# Shaping a minibinder against the DNA-binding domain of Rv0792c

The surface covered by this binder had two parts: a group of helices rich in charged side chains, and a small hairpin whose turn exposed backbone groups beside a leucine. Both belong to the GntR-type helix-turn-helix domain of Rv0792c, a transcriptional regulator from Mycobacterium tuberculosis.

Target sequence: VPASTQLAEALKAQIIQQRLPRGGRLPSERELIDRSGLSRVTVRAAVGMLQRQGWLVRRQGLGTFVADP

Starting minibinder, 94 residues: MSRLEEFEEMLREELAEELSGAEGDRFIDRLIERLRDKIAARLDEVIETLMEEEGGLSEREAIRRYVDNFVDGDLMEEASEEEQEFLERKAAQQ

A model of the two together, with the target as the first chain:
Amino acid sequence: VPASTQLAEALKAQIIQQRLPRGGRLPSERELIDRSGLSRVTVRAAVGMLQRQGWLVRRQGLGTFVADP
Amino acid sequence: MSRLEEFEEMLREELAEELSGAEGDRFIDRLIERLRDKIAARLDEVIETLMEEEGGLSEREAIRRYVDNFVDGDLMEEASEEEQEFLERKAAQQ
Repeated sequence: VPASTQLAEALKAQIIQQRLPRGGRLPSERELIDRSGLSRVTVRAAVGMLQRQGWLVRRQGLGTFVADP
Repeated sequence: MSRLEEFEEMLREELAEELSGAEGDRFIDRLIERLRDKIAARLDEVIETLMEEEGGLSEREAIRRYVDNFVDGDLMEEASEEEQEFLERKAAQQ
């Protein structure tokens, strides 16, 4: 299982568990790299997957947020 | 100094930490020039939203926050294919 998929599933689990609350800010790319030890490319791929799946929304200039349907 | 000039100065400083050398400097100059109008069109709205939503931020602090958020994610969305390849190549070297 690719590392990006593993990270995406871990982040998704945190959202489901409400450790990342709906409407809340996702940790920065730099922080995710530091926490995971994964490359920037891998972290971006994981975040991108969750964005395409509707779990995250980017607010230009303001950051990336957990979607709040 | 205008909000735009402050933003660009801070952005240049942030990128220079990751993109050292003459090649990096030229890349940063071209990138900022290419994106200037797009950034200018959104700058006031983003700054005011940051100050409103993150209480206690001065204007200067909000500009810094925008730069940080821009580098953190917006940059790759705004970058051309060539710019993305350059950035990815430099990230892989570190």

All structures and binding effects here were computed, and would need experiments to confirm them.

On the target, the helical patch included E29, R30, R40 and R44, with R25 and S28 in the preceding loop, while the hairpin contributed R58 through G63. Binder helix 1 met the helical patch, helix 2 lay against the hairpin, and helix 3 spanned both. Each candidate was built from, and compared with, the best design so far, called the parent. Changes always refer to the binder.

## Behind the interface and along the hairpin

The first candidate carried L15->Y + L75->Y, replacing leucines in helices 1 and 3 that had no lasting contact with the target. The pair was predicted to be unfavorable for binding. The binder could no longer be placed reliably on the target. Bulkier, more polar tyrosines may have disturbed the packing of its own helices, though neither change was tested alone.

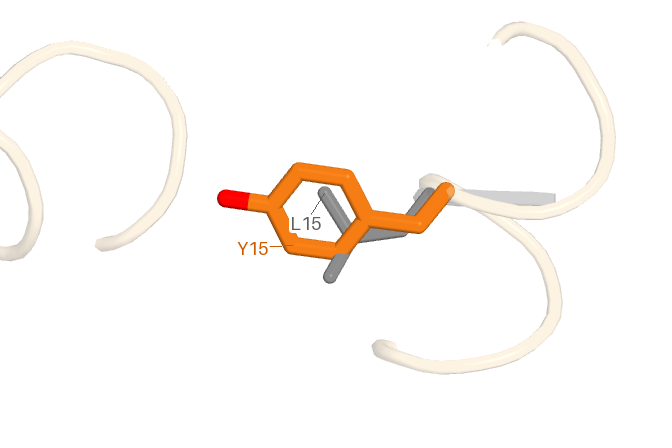
L15->Y, with the old binder overlaid on the new pose, the old side chain gray and the new one orange; target residues, blue in close-ups, are too distant to appear here. The close-ups each come from a single predicted structure, whose polar contacts are dashed; only those that persist from model to model count as bonds in the text.

T49->E altered a helix 2 threonine that rested against target L62. Predicted affinity probably went down, and the starting design remained the parent. The glutamate still touched L62 and formed a salt bridge with target R59, but binder E53 switched from R59 to target R25, which binder E54 lost. The extra acid seemed mainly to reshuffle partners, and new bridges from helix 1 apparently did not compensate.

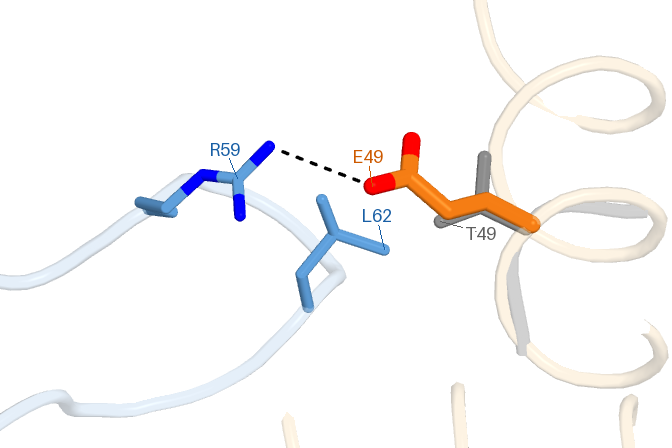
T49->E beside target R59 and L62, with the old binder overlaid on the new pose.

D74->T + M76->Q changed helix 3, where D74 touched target Q60 and hydrogen-bonded to the G61 backbone, and M76 only grazed target R44. According to the prediction, the pair made the binder better at holding the target, and it became the parent. T74 kept little contact with the hairpin, but Q76 settled against R44, and binder E14 and D72 both gained salt bridges to target R40. A polar amide plausibly suited the arginine better than methionine had, although this candidate could not separate the two changes.

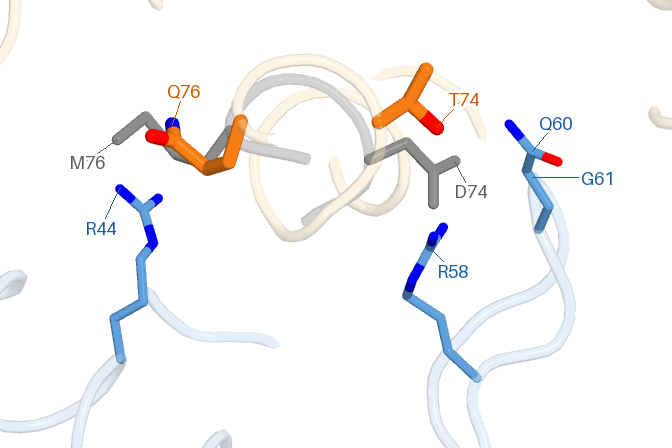
D74->T + M76->Q with target R44, R58, Q60 and G61.

D72->F + T74->D restored the aspartate where T74 skimmed the hairpin, and replaced another that bridged to target R40 and hydrogen-bonded to the backbone of target E29, despite their like charges. With these changes, the model showed slightly looser binding, so they were dropped. F72 lay against target R30 and R40, while D74 regained its bond to the G61 backbone. Those gains may have nearly offset the loss of D72's polar contacts.

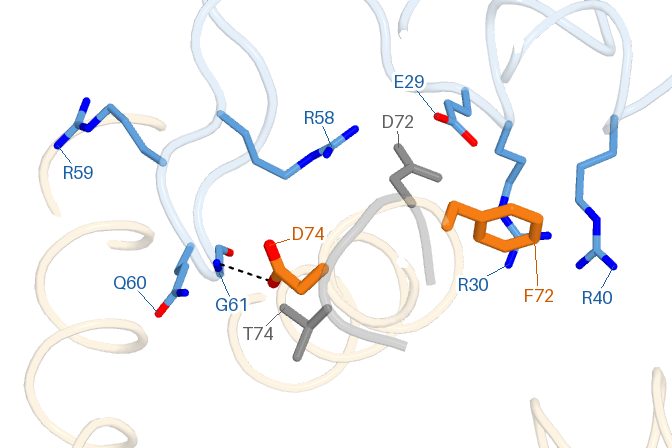
D72->F + T74->D among target residues including E29, R30, R40, Q60 and G61.

Next came R65->M + N69->Q. Binder R65 lay against the similarly charged target R25, while N69 hydrogen-bonded to the backbone of target G61 and L62. The model suggested that the pair diminished binding, and it was set aside. M65 kept the R25 contact without the repulsion, but Q69 bonded only to G61, and binder Q76 left target R44. Glutamine's extra methylene may have spoiled a close fit to the turn, though position 65 could also have contributed.

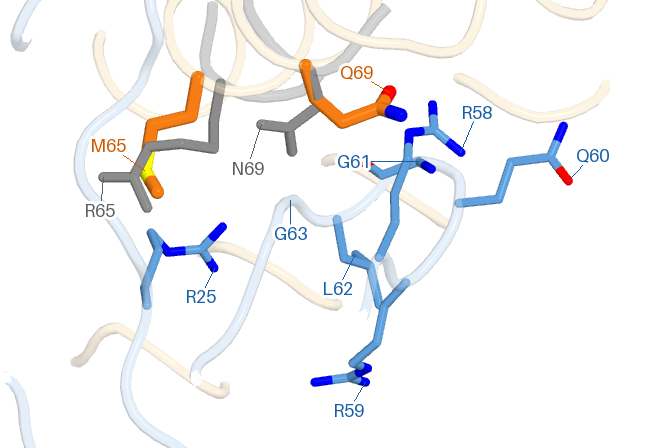
R65->M + N69->Q with target R25 and the stretch from R58 to G63.

R42->K replaced a helix 2 arginine that hydrogen-bonded to the backbone of target Q60. Judged against the parent, it made essentially no difference to predicted binding, and arginine stayed. Lysine also hydrogen-bonded to Q60, suggesting that either long, positive donor could serve.

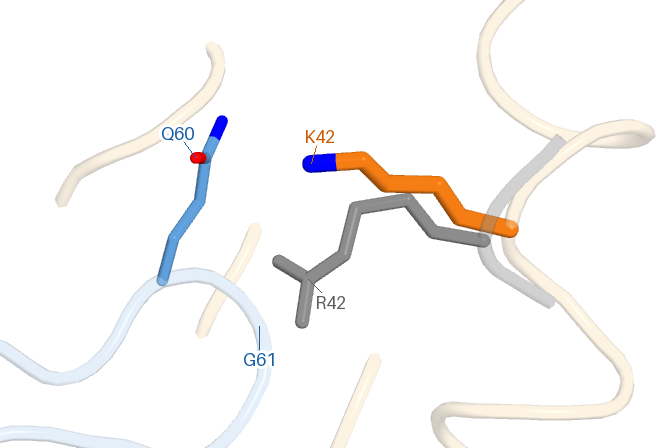
R42->K near target Q60 and G61.

## The charged helices and the glycine turn

D72->E lengthened the acid that linked the target's E29 backbone and R40. This change was computed to be unfavorable for binding and was not kept. E72 preserved the E29 hydrogen bond but lacked the R40 bridge, and binder E14 and E17 lost their bridges to target R30. Since the charge was unchanged, reach was the likely issue: the shorter aspartate could satisfy both partners at once.

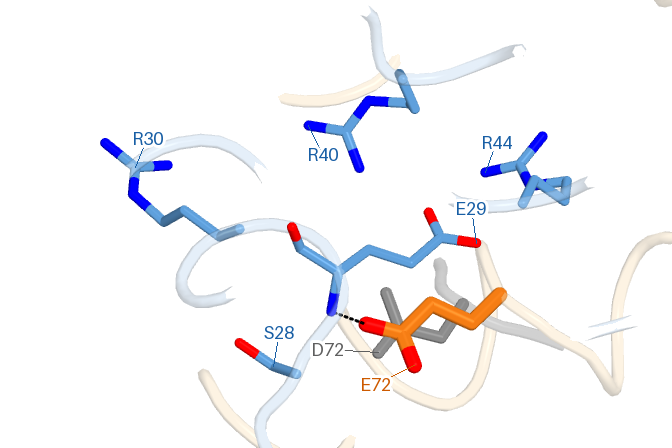
D72->E with target S28, E29, R30, R40 and R44.

E17->R reversed the charge of a helix 1 residue that formed a salt bridge with target R30. Predicted affinity went up, and this candidate became the parent. R17 lay against R30, bringing two positive charges together. Arginines can stack their flat guanidinium groups, but these contacts did not readily explain the gain.

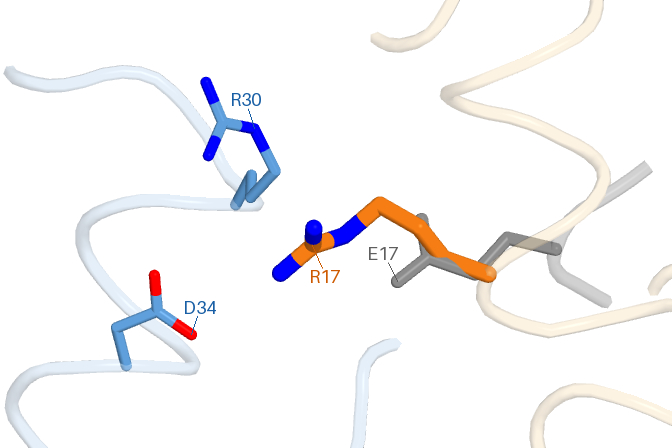
E17->R beside target R30 and D34.

Y66->F + Q76->M removed polar groups from helix 3. Y66 rested on target G61, and Q76 now both touched and hydrogen-bonded to target R44. The prediction made this binder worse at holding the target, so the parent stood. F66 still covered G61, whereas M76 found no stable partner and binder V46 slipped off G61. Losing R44 was a plausible cause, although a role for the tyrosine hydroxyl could not be excluded.

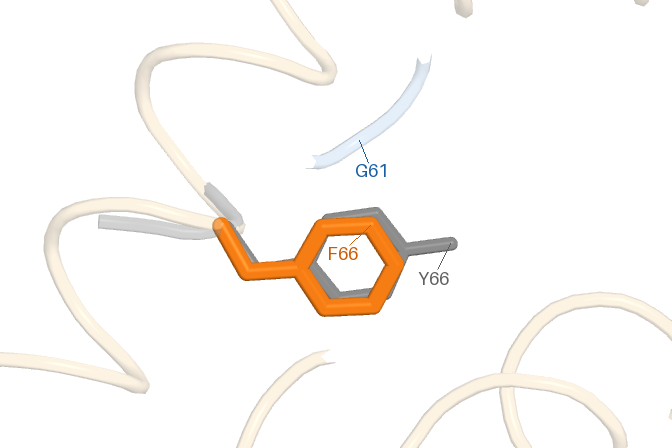
Y66->F against target G61.

V46->E + N69->L changed two residues at the turn: V46 touched target G61, and N69 bonded to the G61 and L62 backbone. Introducing both gave far looser modelled binding, and they were discarded. No dependable bound arrangement emerged. Leucine's side chain cannot make asparagine's hydrogen bonds, and glutamate is costly to shield from water, so either change could have been responsible.

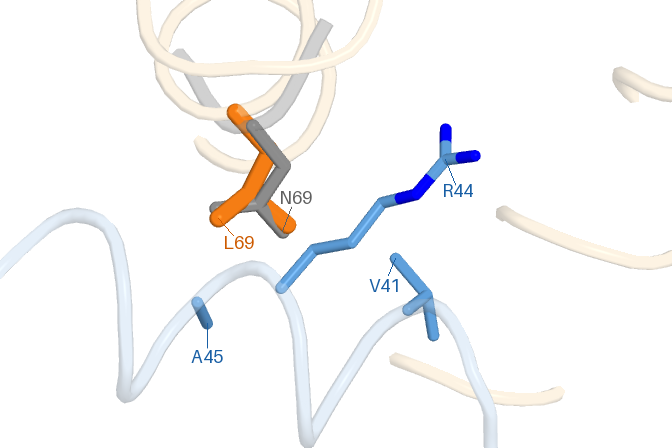
N69->L with target V41, R44 and A45, the old binder overlaid on the new pose.

## Around the target's arginines

Q76->Y put an aromatic ring in place of the amide that hydrogen-bonded to target R44. By the model's account it diminished binding, and glutamine was retained. Y76 touched R44 without the hydrogen bond, and both binder E14 and D72 lost their bridges to target R40. Contact alone seemed insufficient here, and the ring may have displaced the neighboring network.

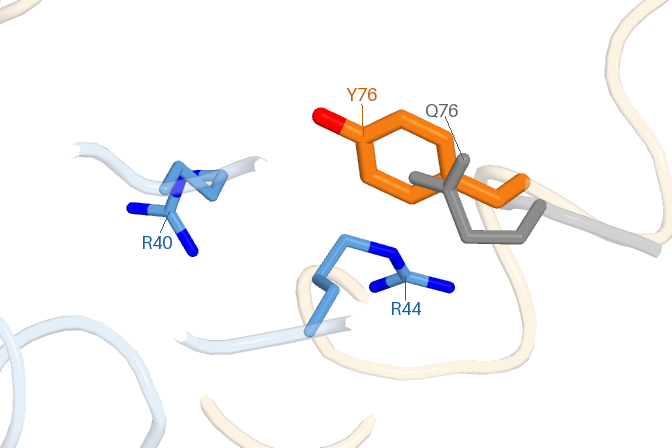
Q76->Y near target R40 and R44.

D68->A trimmed a helix 3 aspartate that leaned on target S28. Relative to the parent, predicted binding was about the same, and the change was not adopted. Alanine scarcely reached S28, while binder E18 gained contact with target R40. The aspartate's contact therefore appeared dispensable.

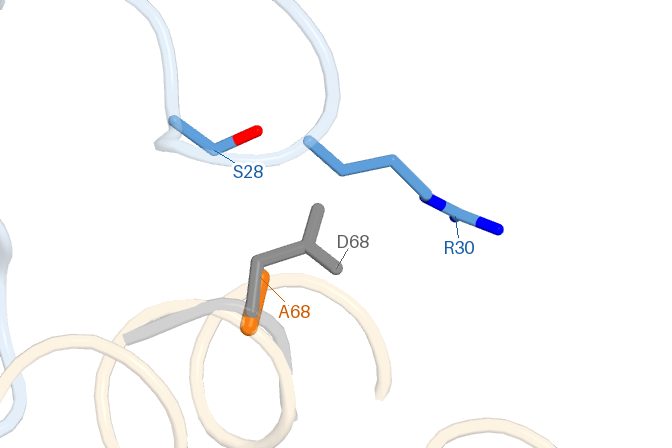
D68->A with target S28 and R30.

L50->N + E53->Q altered helix 2, where L50 sat against target L62 and E53 paired with target R59. The combination was predicted to be unfavorable and went no further. N50 made only glancing contacts, Q53 hydrogen-bonded to target R25 instead, and binder N69 lost its bond to the G61 backbone. Giving up both a hydrophobic contact and a salt bridge probably loosened the fit around the hairpin.

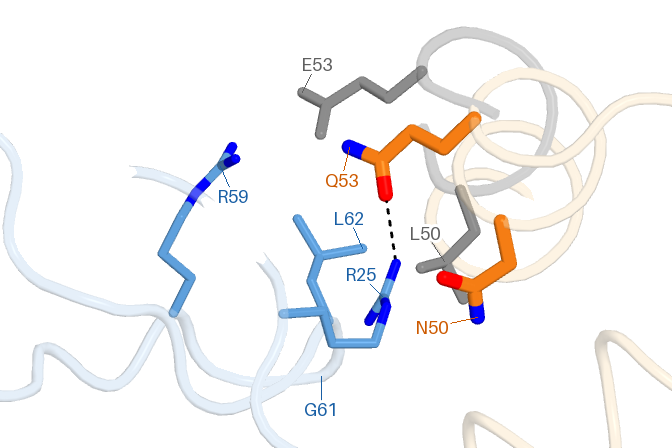
L50->N + E53->Q with target R25, R59, G61 and L62.

R64->W replaced a helix 3 arginine that sat near the like charge of target R30. Predicted affinity fell sharply, and the parent was kept. Tryptophan lay against R30, but binder D72 lost its bridge to target R40. The large ring may have shifted helix 3, although the contacts did not account for so large a decline.

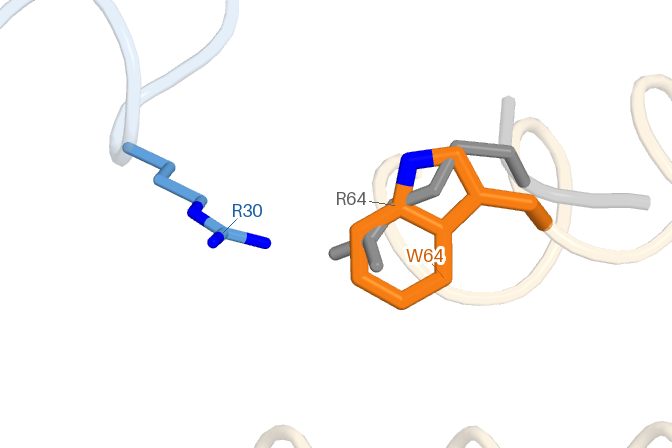
R64->W beside target R30.

Q76->D placed a negative charge where glutamine touched and hydrogen-bonded to target R44. In the prediction, the binder became worse at holding the target, so Q76 stayed. D76 did form a salt bridge with R44, but binder E14 lost target R40 and binder V46 lost target G61. The shorter side chain may have reached its partner only by pulling other parts of the interface out of place.

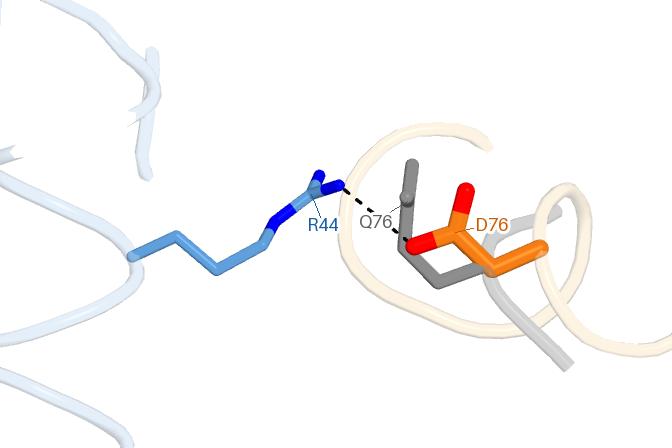
Q76->D facing target R44.

## The hairpin leucine and the interface edges

L50->M + E54->Q changed the leucine against target L62 and a binder loop glutamate that paired with target R25. With both introduced, the model showed tighter binding, and this candidate became the parent. M50 maintained the L62 contact, while Q54 had no persistent partner. Flexible methionine may have fitted the leucine better, but the contacts gave no clear explanation and neither change was isolated.

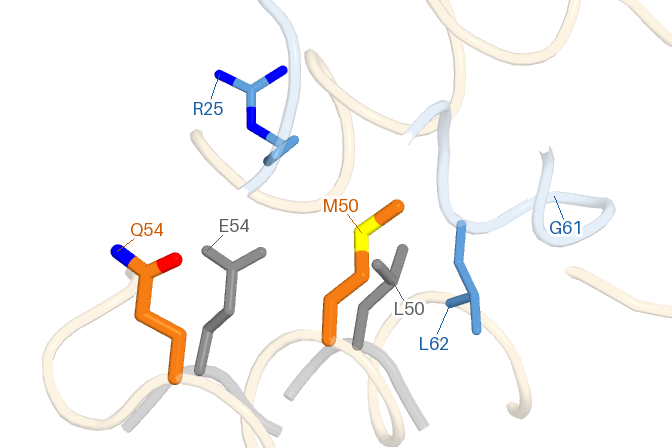
L50->M + E54->Q with target R25, G61 and L62.

V46->Q + E77->M replaced a valine that by now only brushed target G61 and L62, and a glutamate that hydrogen-bonded to target Q60. The model indicated greatly diminished binding, and the pair was rejected. Q46 pressed against G61 and M77 hardly reached Q60, while binder T49 and M50 lost L62 and binder Y66 lost G61. A longer residue at 46 may have wedged the hairpin away, though the missing Q60 bond could also have mattered.

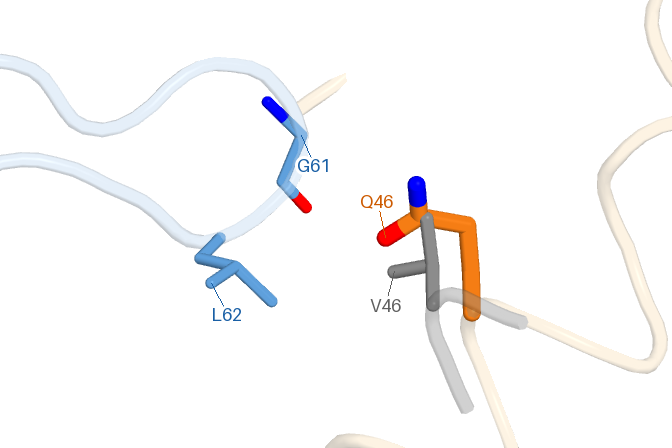
V46->Q beside target G61 and L62.

R17->E restored the original glutamate where the arginine now made only faint contact with target D34. Compared with the parent, it left predicted binding about the same, so R17 remained. E17 had no regular partner and did not recover its bridge to target R30. The earlier advantage of arginine may thus have depended on the surrounding design.

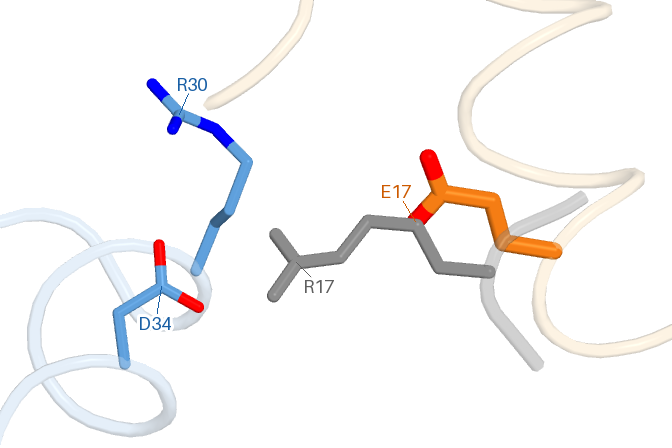
R17->E near target R30 and D34.

## What the target wants from a binder

The best design combined E17->R + L50->M + E54->Q + D74->T + M76->Q. It was predicted to bind far better than the starting design, with moderate confidence in its modelled interface.

Final sequence: MSRLEEFEEMLREELARELSGAEGDRFIDRLIERLRDKIAARLDEVIETMMEEQGGLSEREAIRRYVDNFVDGTLQEEASEEEQEFLERKAAQQ

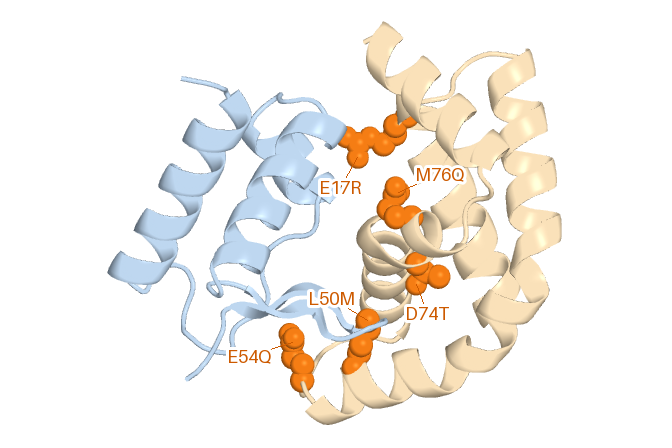
The whole final complex, with the target pale blue, the binder pale orange and side chains that differ from the start shown as orange spheres.

At the target's helical patch, the predictions favored polar side chains of the proper length. Binder position 72 did best as aspartate, joining the E29 backbone to R40, and position 76 as glutamine, lying along R44 and hydrogen-bonding to it. Binder E14 and E18 supplied further acids around R40, and several candidates that lost a bridge to it fared worse.

At the hairpin, the favored designs kept binder N69 bonded to the G61 and L62 backbone, Y66 over G61, and T49 and a hydrophobic residue at 50 against L62. A small valine sat at 46, with E53 and E77 reaching target R59 and Q60. Most of that evidence came from paired changes, so individual contributions were less certain. Binder positions 42 and 68 tolerated the substitutions tried, and the preference at 17 varied with context.

The predictions argued against bulky aromatics at 64 and 76, paired tyrosines at 15 and 75, and combinations that put a longer polar residue at 46 or replaced N69. They also gave no reward for a new salt bridge at 76, or probably at 49, where it came at the expense of existing contacts.